Student: What is the target, and where is the site?

Tutor: It is ClpS from Bdellovibrio sp., an adapter protein of the ATP-dependent Clp protease. The site is a mostly helical surface that mixes hydrophobic, polar and charged side chains. Every structure and outcome we discuss is computed, not measured.

Student: The target sequence is: MSTRPLNNPDFDLDIDNETEEPKQYKVLLMNDDYTPMDFVIFVLKKFFNKNETDAYQIMLDVHNKGSGLCGIYTFEVAESKVSQVNQFSKANQHPLTATLEEM

The starting design, a 74-residue minibinder, is: MSEIEKEIERLALKFYKIILNKVYRPGGPPEYKGMSFEEAKKFVEEAVEEYKRLKKENPEKAIELLKKLIKKLQ

This is the structural model for those sequences.
């Protein structure tokens, strides 16, 4: 019944060589009207290793565009970054949140 | 880092600090440099987007823009 093409070793394999690289996710900071801008800059420097100029630019994106891109990571790293930011924001009594979004 | 990139970094940081401390500060004046607060915010939003575009397309013009913006806003 089934035919095994011996001269084409990859033909008979249902090879899921498909999923070569893990999916990547954007981590975004979301705007709110209450979190101080200096706190947003601090979060960007602390958790995303942004230098001061990049942190200011992303903070202005958050303020002006509703969200700011903090970085692109694999799912597990992105989830960890989101959790760290949200936990830190709560600990400092700010509503700032991070989210992740599949690329 | 090139001389142009170093100058952009220096001027951009100065520009962003002026925005934060003078335009977006809590309880800022109702007018800023002859503009209403809302006009100043809109001006700044447009200026930031133009700077970002020029930085990619013509870094020397981006430097010129930053210098003009700093002079206008500081």
């Amino acid at each position: 019944m089934s035919t095994r093409p011996l001269n084409n070793p990859d033909f008979d394999l249902d090879i899921d060589n498909e999923t070569e690289e893990p999916k990547q996710y954007k981590v975004l900071l979301m705007n709110d009207d209450y979190t101080p801008m200096d706190f947003v800059i601090f979060v960007l420097k602390k958790f995303f290793n942004k230098n001061e100029t990049d942190a200011y630019q992303i903070m202005l994106d958050v303020h002006n565009k509703g969200s700011g891109l903090c970085g692109i990571y694999t799912f597990e790293v992105a989830e960890s970054k989101v959790s760290q930011v949200n936990q830190f924001s709560k600990a400092n009594q700010h509503p700032l949140t991070a989210t992740l979004e599949e690329m | 880092m090139s001389e142009i990139e170093k100058e952009i970094e220096r001027l951009a940081l100065k520009f962003y600090k002026i925005i934060l401390n003078k335009v977006y500060r809590p309880g800022g004046p109702p007018e800023y440099k002859g503009m209403s607060f809302e006009e100043a915010k809109k001006f700044v939003e447009e200026a930031v987007e133009e700077y970002k575009r020029l930085k990619k397309e013509n870094p020397e013009k981006a430097i010129e823009l930053l210098k003009k913006l700093i002079k206008k806003l500081q």

Each mutant is compared with the baseline, the best design so far. Does binding survive E45D, in the binder's second helix, intact?

Tutor: No, it is predicted to weaken. Aspartate keeps the negative charge on a shorter side chain, but neither design is placed reliably on the target, so contacts cannot explain the drop. The start remains the baseline.

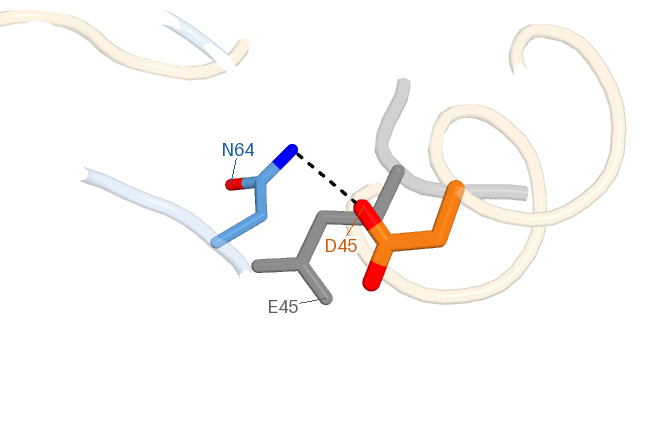
E45D is shown near target N64, with the old side chain gray, the new one orange and the target's residues blue. In every panel, a dashed line is a polar contact in that particular model; the discussion ignores those that don't recur across predictions.

Student: What does Y24R, in the first helix, do to binding strength?

Tutor: Predicted strength decreases, so the swap is dropped. An aromatic ring gives way to a flexible, positive side chain, with no dependable pose to interpret before or after.

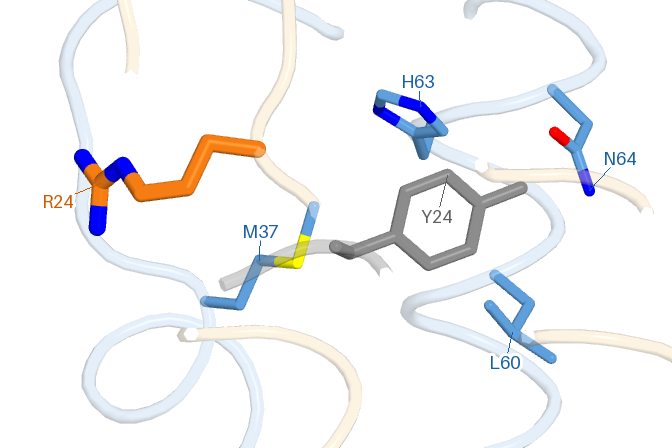
Y24R is shown with target M37, L60, H63 and N64.

Student: Is the Y16H mutant a weaker or stronger partner?

Tutor: Weaker, the prediction suggests. Histidine puts a smaller, more polar ring on the first helix, and the binder's placement stays uncertain. The baseline is unchanged.

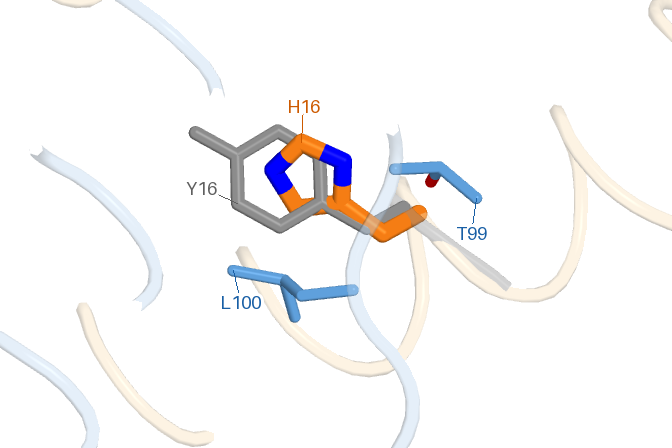
Y16H is shown near target T99 and L100, with the old binder laid onto the new pose.

Student: Could you check whether E9Q with K41R makes a stronger partner than the baseline?

Tutor: No, a weaker one is predicted. One swap removes a charge from the first helix, and the other exchanges positive residues on the second. Without a trustworthy pose or single swaps, I cannot blame either. Neither is kept.

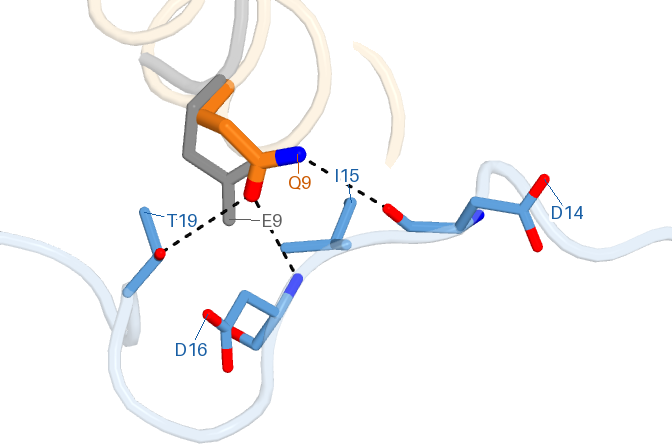
E9Q is shown near target D14, I15, D16 and T19, with the old binder laid onto the new pose.

Student: Does binding hold up under E9S and K17E together?

Tutor: No, modelled binding weakens. The first helix loses an acid at position 9 and reverses its charge at 17. The docking is still too uncertain to offer a reason, and we stay with the start.

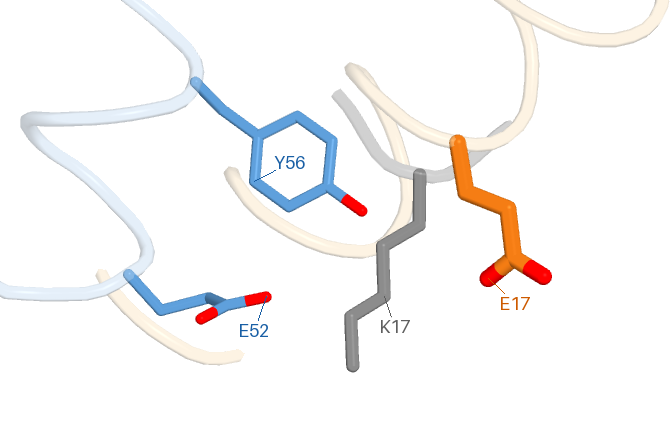
K17E is shown with target E52 and Y56.

Student: What is the impact of Y16F with E45Y?

Tutor: Predicted binding strength increases, and the binder now has a credible pose. Its F16 packs against target T53, Y56, Q57 and L60, while its Y45 rests on target N64 and K65. Removing a hydroxyl may suit the largely nonpolar contact at 16, and a ring at 45 offers more packing surface than glutamate. The credit cannot be divided, and both swaps enter the baseline.

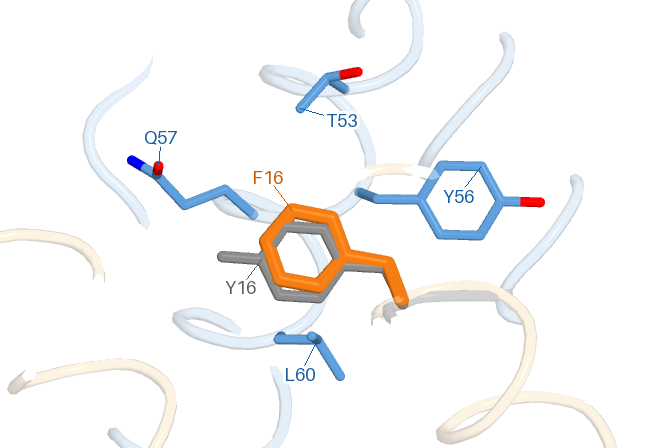
Y16F is shown with target T53, Y56, Q57 and L60.

Student: Does L20K, in the first helix, make a weaker or stronger partner?

Tutor: Much stronger, by prediction. The binder's leucine touches target M37 and Y56. Lysine keeps those contacts, adds target I41 and M59, and forms a salt bridge with target D38. Its long hydrocarbon stem probably serves as a hydrophobic side chain while delivering a positive tip to the acid. L20K is carried forward.

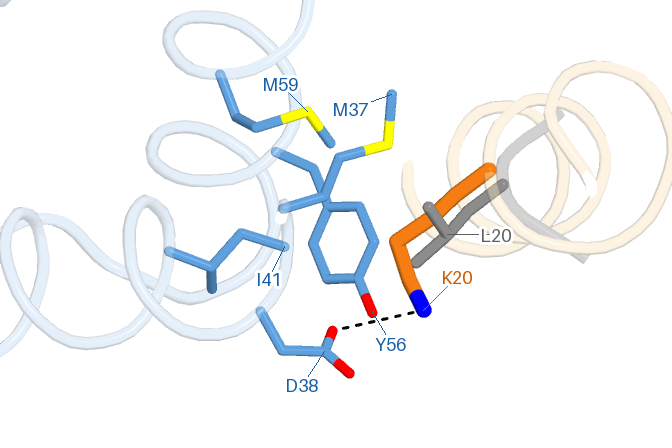
L20K is shown with target M37, D38, I41, Y56 and M59.

Student: Does E49M, in the second helix, give a stronger partner than this baseline?

Tutor: No, a far weaker one is expected, with no reliable pose. Binder E49 makes a salt bridge with target K65, although it also lies near the negative target D61. Methionine removes attraction and repulsion alike, and the result suggests the attraction matters more. E49 stays.

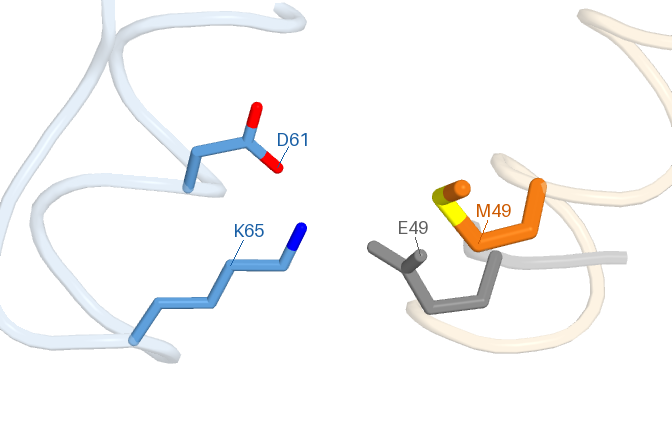
E49M is shown with target D61 and K65.

Student: Does binding survive Y24F intact?

Tutor: Yes, it is predicted to be about the same. Binder Y24 lies against target M37, L60 and H63 and hydrogen-bonds to N64. Phenylalanine keeps only the M37 and H63 contacts, so that hydrogen bond seems to bring little net benefit. With no clear gain, the baseline keeps Y24.

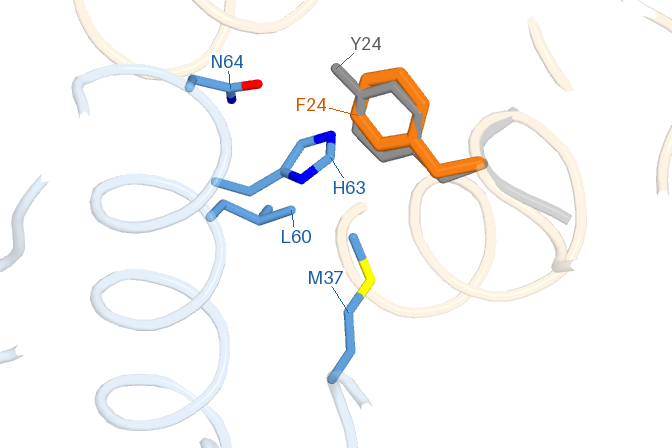
Y24F is shown with target M37, L60, H63 and N64.

Student: How do F16Y and K20W together affect binding strength?

Tutor: It falls sharply in the prediction. Binder Y16 touches the same residues as F16. Tryptophan at 20 reaches target L60 and H63 but gives up I41 and the D38 salt bridge, and binder Y24 loses target M37. The missing charge pair is a plausible cause, though the added hydroxyl at 16 may also cost something. Both are discarded.

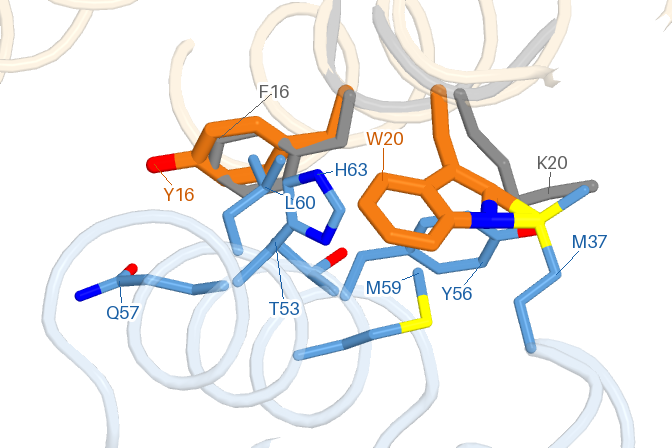
K20W and F16Y are shown with target M37, T53, Y56, Q57, M59, L60 and H63.

Student: Is the mutant with L13K and K20F weaker or stronger?

Tutor: Far weaker, as modelled. Binder L13 sits against target E52 and Y56, whereas lysine there forms a salt bridge with E52 and leaves Y56. Binder F20 gains target L60 but loses I41 and the bridge to D38, and several neighbouring contacts shift. Again a ring seems a poor substitute for K20, although L13K may share the blame. The baseline stands.

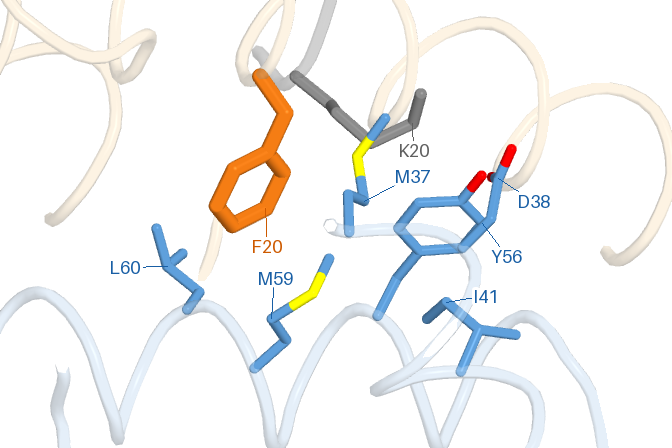
K20F is shown with target M37, D38, I41, Y56, M59 and L60.

Student: Could you check whether I19N improves on the baseline?

Tutor: It does not: predicted binding is much weaker. I19, on the binder's first helix, contacts target L60. Asparagine is similar in size but polar, so it presumably makes a poor neighbour for leucine. The mutant has no convincing pose, and I19 stays.

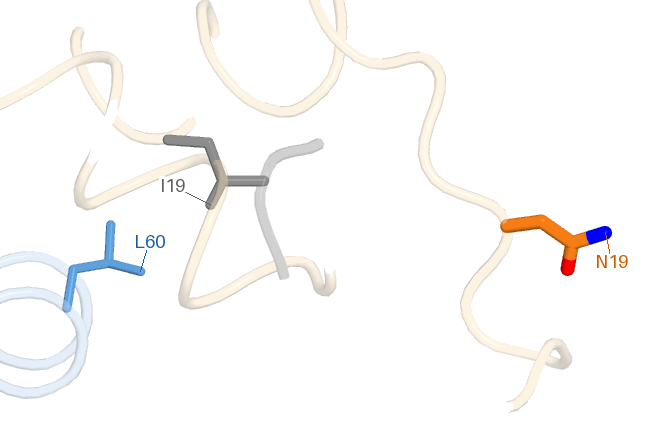
I19N is shown with target L60, with the mutant laid onto the earlier design's pose.

Student: Does binding come through Y24L intact?

Tutor: Yes, and it is predicted to improve greatly. Leucine keeps target M37 and H63 while losing L60 and the hydrogen bond to N64. Elsewhere, binder L13 gains target T53, and binder Y45 trades target K65 for L60 and H63. Since phenylalanine makes little difference here, the smaller, branched shape may let the helices settle better, though the contacts do not establish that. Y24L joins the baseline.

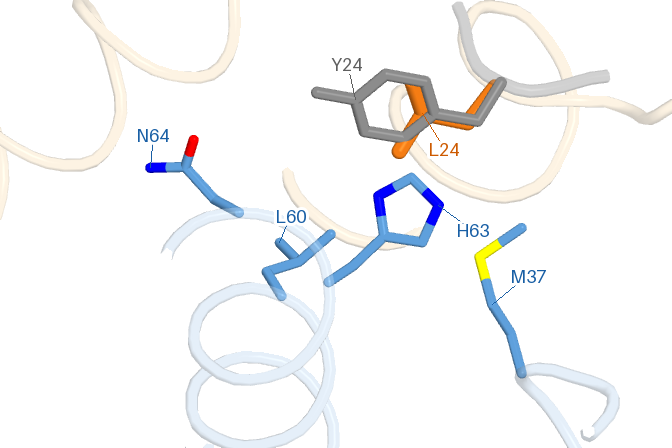
Y24L is shown with target M37, L60, H63 and N64.

Student: What is the impact of F37G, in the second helix?

Tutor: Computed binding strength is essentially unaffected. Neither residue has a lasting contact with the target. Binder L24 loses target M37, and binder Y45 loses its packing against target L60 and H63, so those contacts may be dispensable. The swap is not adopted.

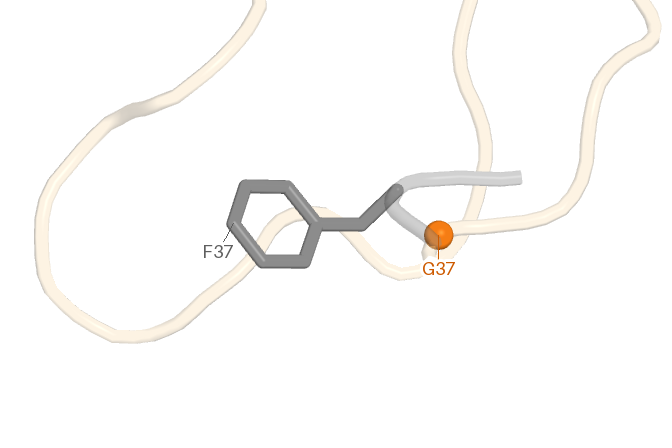
F37G is shown with no target residue close enough to be drawn.

Student: Is Y45N a weaker or stronger partner?

Tutor: Weaker, according to the prediction. Binder Y45 lies across target L60, H63 and N64 and hydrogen-bonds to H63, while asparagine only grazes N64 and K65. Binder L13 and L24 also lose target T53 and M37, respectively. The short amide probably cannot cover the surface that the ring does, and Y45 stays.

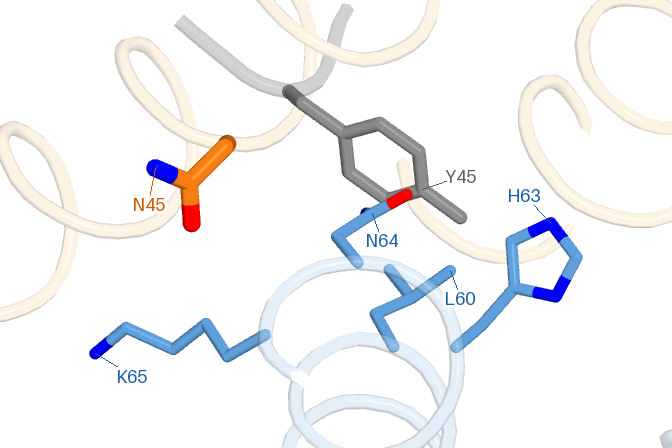
Y45N is shown with target L60, H63, N64 and K65.

Student: Does F16L with Y51F give a stronger partner than the baseline?

Tutor: No, a much weaker one is predicted, and its placement becomes uncertain. Binder F16 spans target T53, Y56, Q57 and L60, whereas binder Y51, on the second helix, only brushes Q57. That makes the lost ring at 16 a natural suspect, but the pair does not isolate it. Neither is kept.

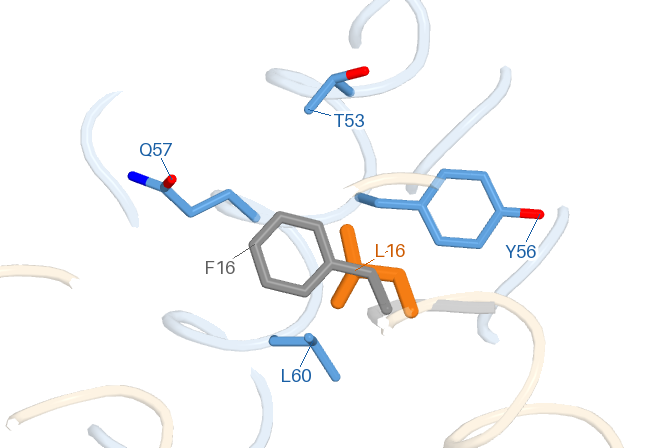
F16L is shown with target T53, Y56, Q57 and L60, with the mutant laid onto the earlier design's pose.

Student: Does binding survive E9Y intact?

Tutor: No, predicted binding weakens greatly, and no reliable pose remains. Binder E9 hydrogen-bonds to target N51 and nestles against T53, with which it also makes a backbone hydrogen bond. A bulky ring probably cannot reproduce the carboxylate's arrangement at this polar spot. E9 stays.

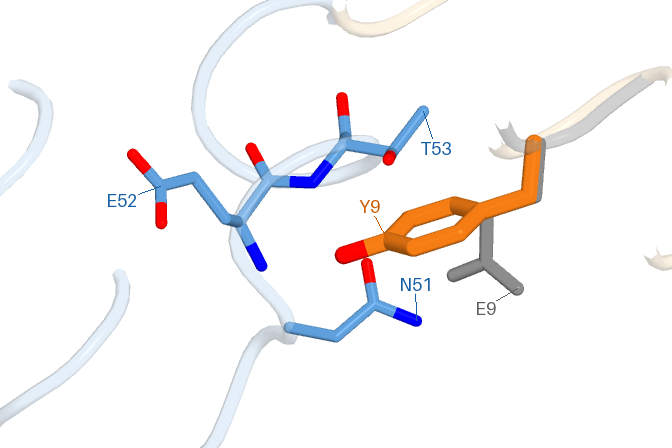
E9Y is shown with target N51, E52 and T53, with the mutant laid onto the earlier design's pose.

Student: What do K17I and K52N together do to binding strength?

Tutor: It is expected to drop steeply. Binder position 17 touches target Y56 either way. Binder K52, on the second helix, leans on target Q57 and forms a salt bridge with D61, despite the positive K65 nearby. Asparagine hardly reaches Q57, and binder E9's hydrogen bonds also rearrange. Losing the bridge may explain the drop, but K17I is not cleared. Both are dropped.

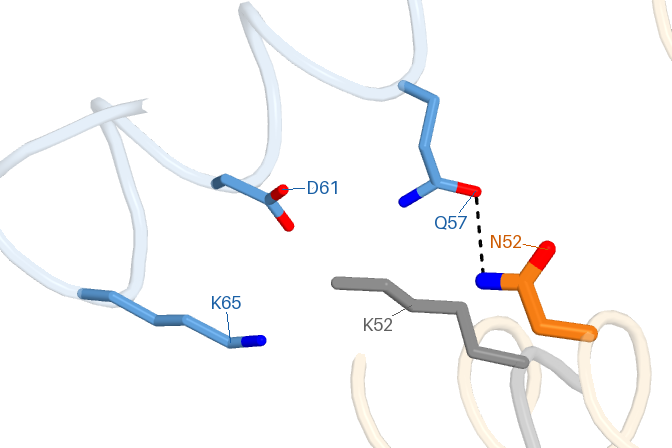
K52N is shown with target Q57, D61 and K65.

Student: Is the mutant with K17Y and Y45K a weaker or stronger partner?

Tutor: Far weaker in the prediction, with no dependable pose. The swaps replace the binder lysine beside target Y56 and the binder ring against target L60, H63 and N64. Lysine at 45 might pack poorly or be repelled by target K65, but the two swaps' effects cannot be separated. The baseline holds.

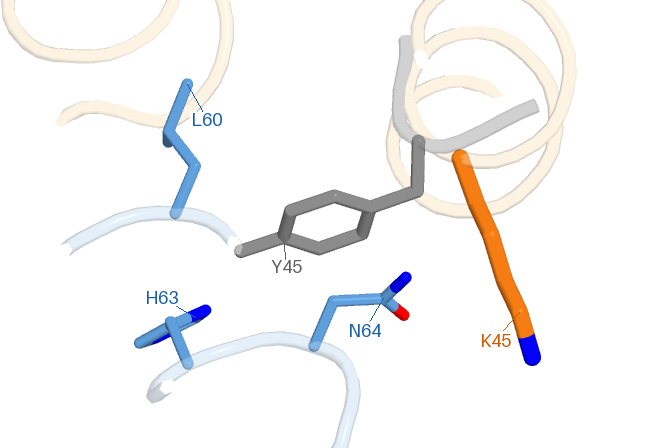
Y45K is shown with target L60, H63 and N64, with the mutant laid onto the earlier design's pose.

Student: Which design is best overall?

Tutor: The one carrying Y16F, L20K, Y24L and E45Y. It has a confidently modelled interface and is predicted to bind far better than the start. Its sequence is: MSEIEKEIERLALKFFKIIKNKVLRPGGPPEYKGMSFEEAKKFVYEAVEEYKRLKKENPEKAIELLKKLIKKLQ

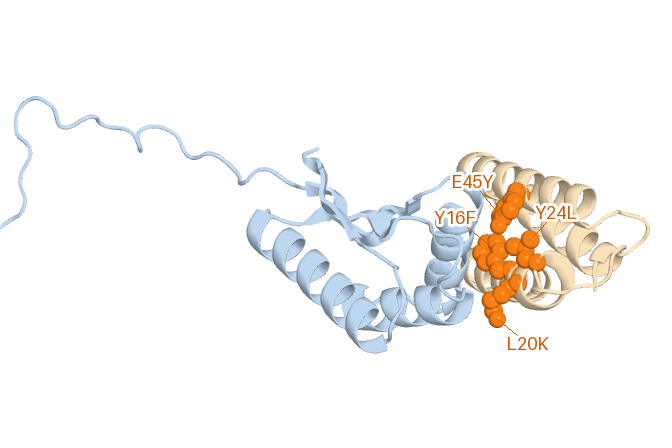
The final complex is shown with the target pale blue, the binder pale orange and the side chains that differ from the start as orange spheres.

Student: So what does this target want from a binder?

Tutor: The predictions favor a hydrophobic face on the binder's first helix, with L13, F16 and I19 covering the area around target Y56 and L60. At binder position 24, beside target M37 and H63, they prefer leucine to either tyrosine or phenylalanine. At position 20 they favor lysine, which crosses a hydrophobic patch to reach target D38. On the second helix, tyrosine at 45 suits the surface around target H63 and N64.

Around that core they favor matched polar partners: binder E9 with target N51 and T53, binder E49 with target K65, and probably binder K52 with target D61.

They argue against asparagine at binder positions 19 and 45, tyrosine at 9 and methionine at 49. Rings at 20, leucine at 16 and asparagine at 52 also look risky, though that evidence comes only from paired swaps.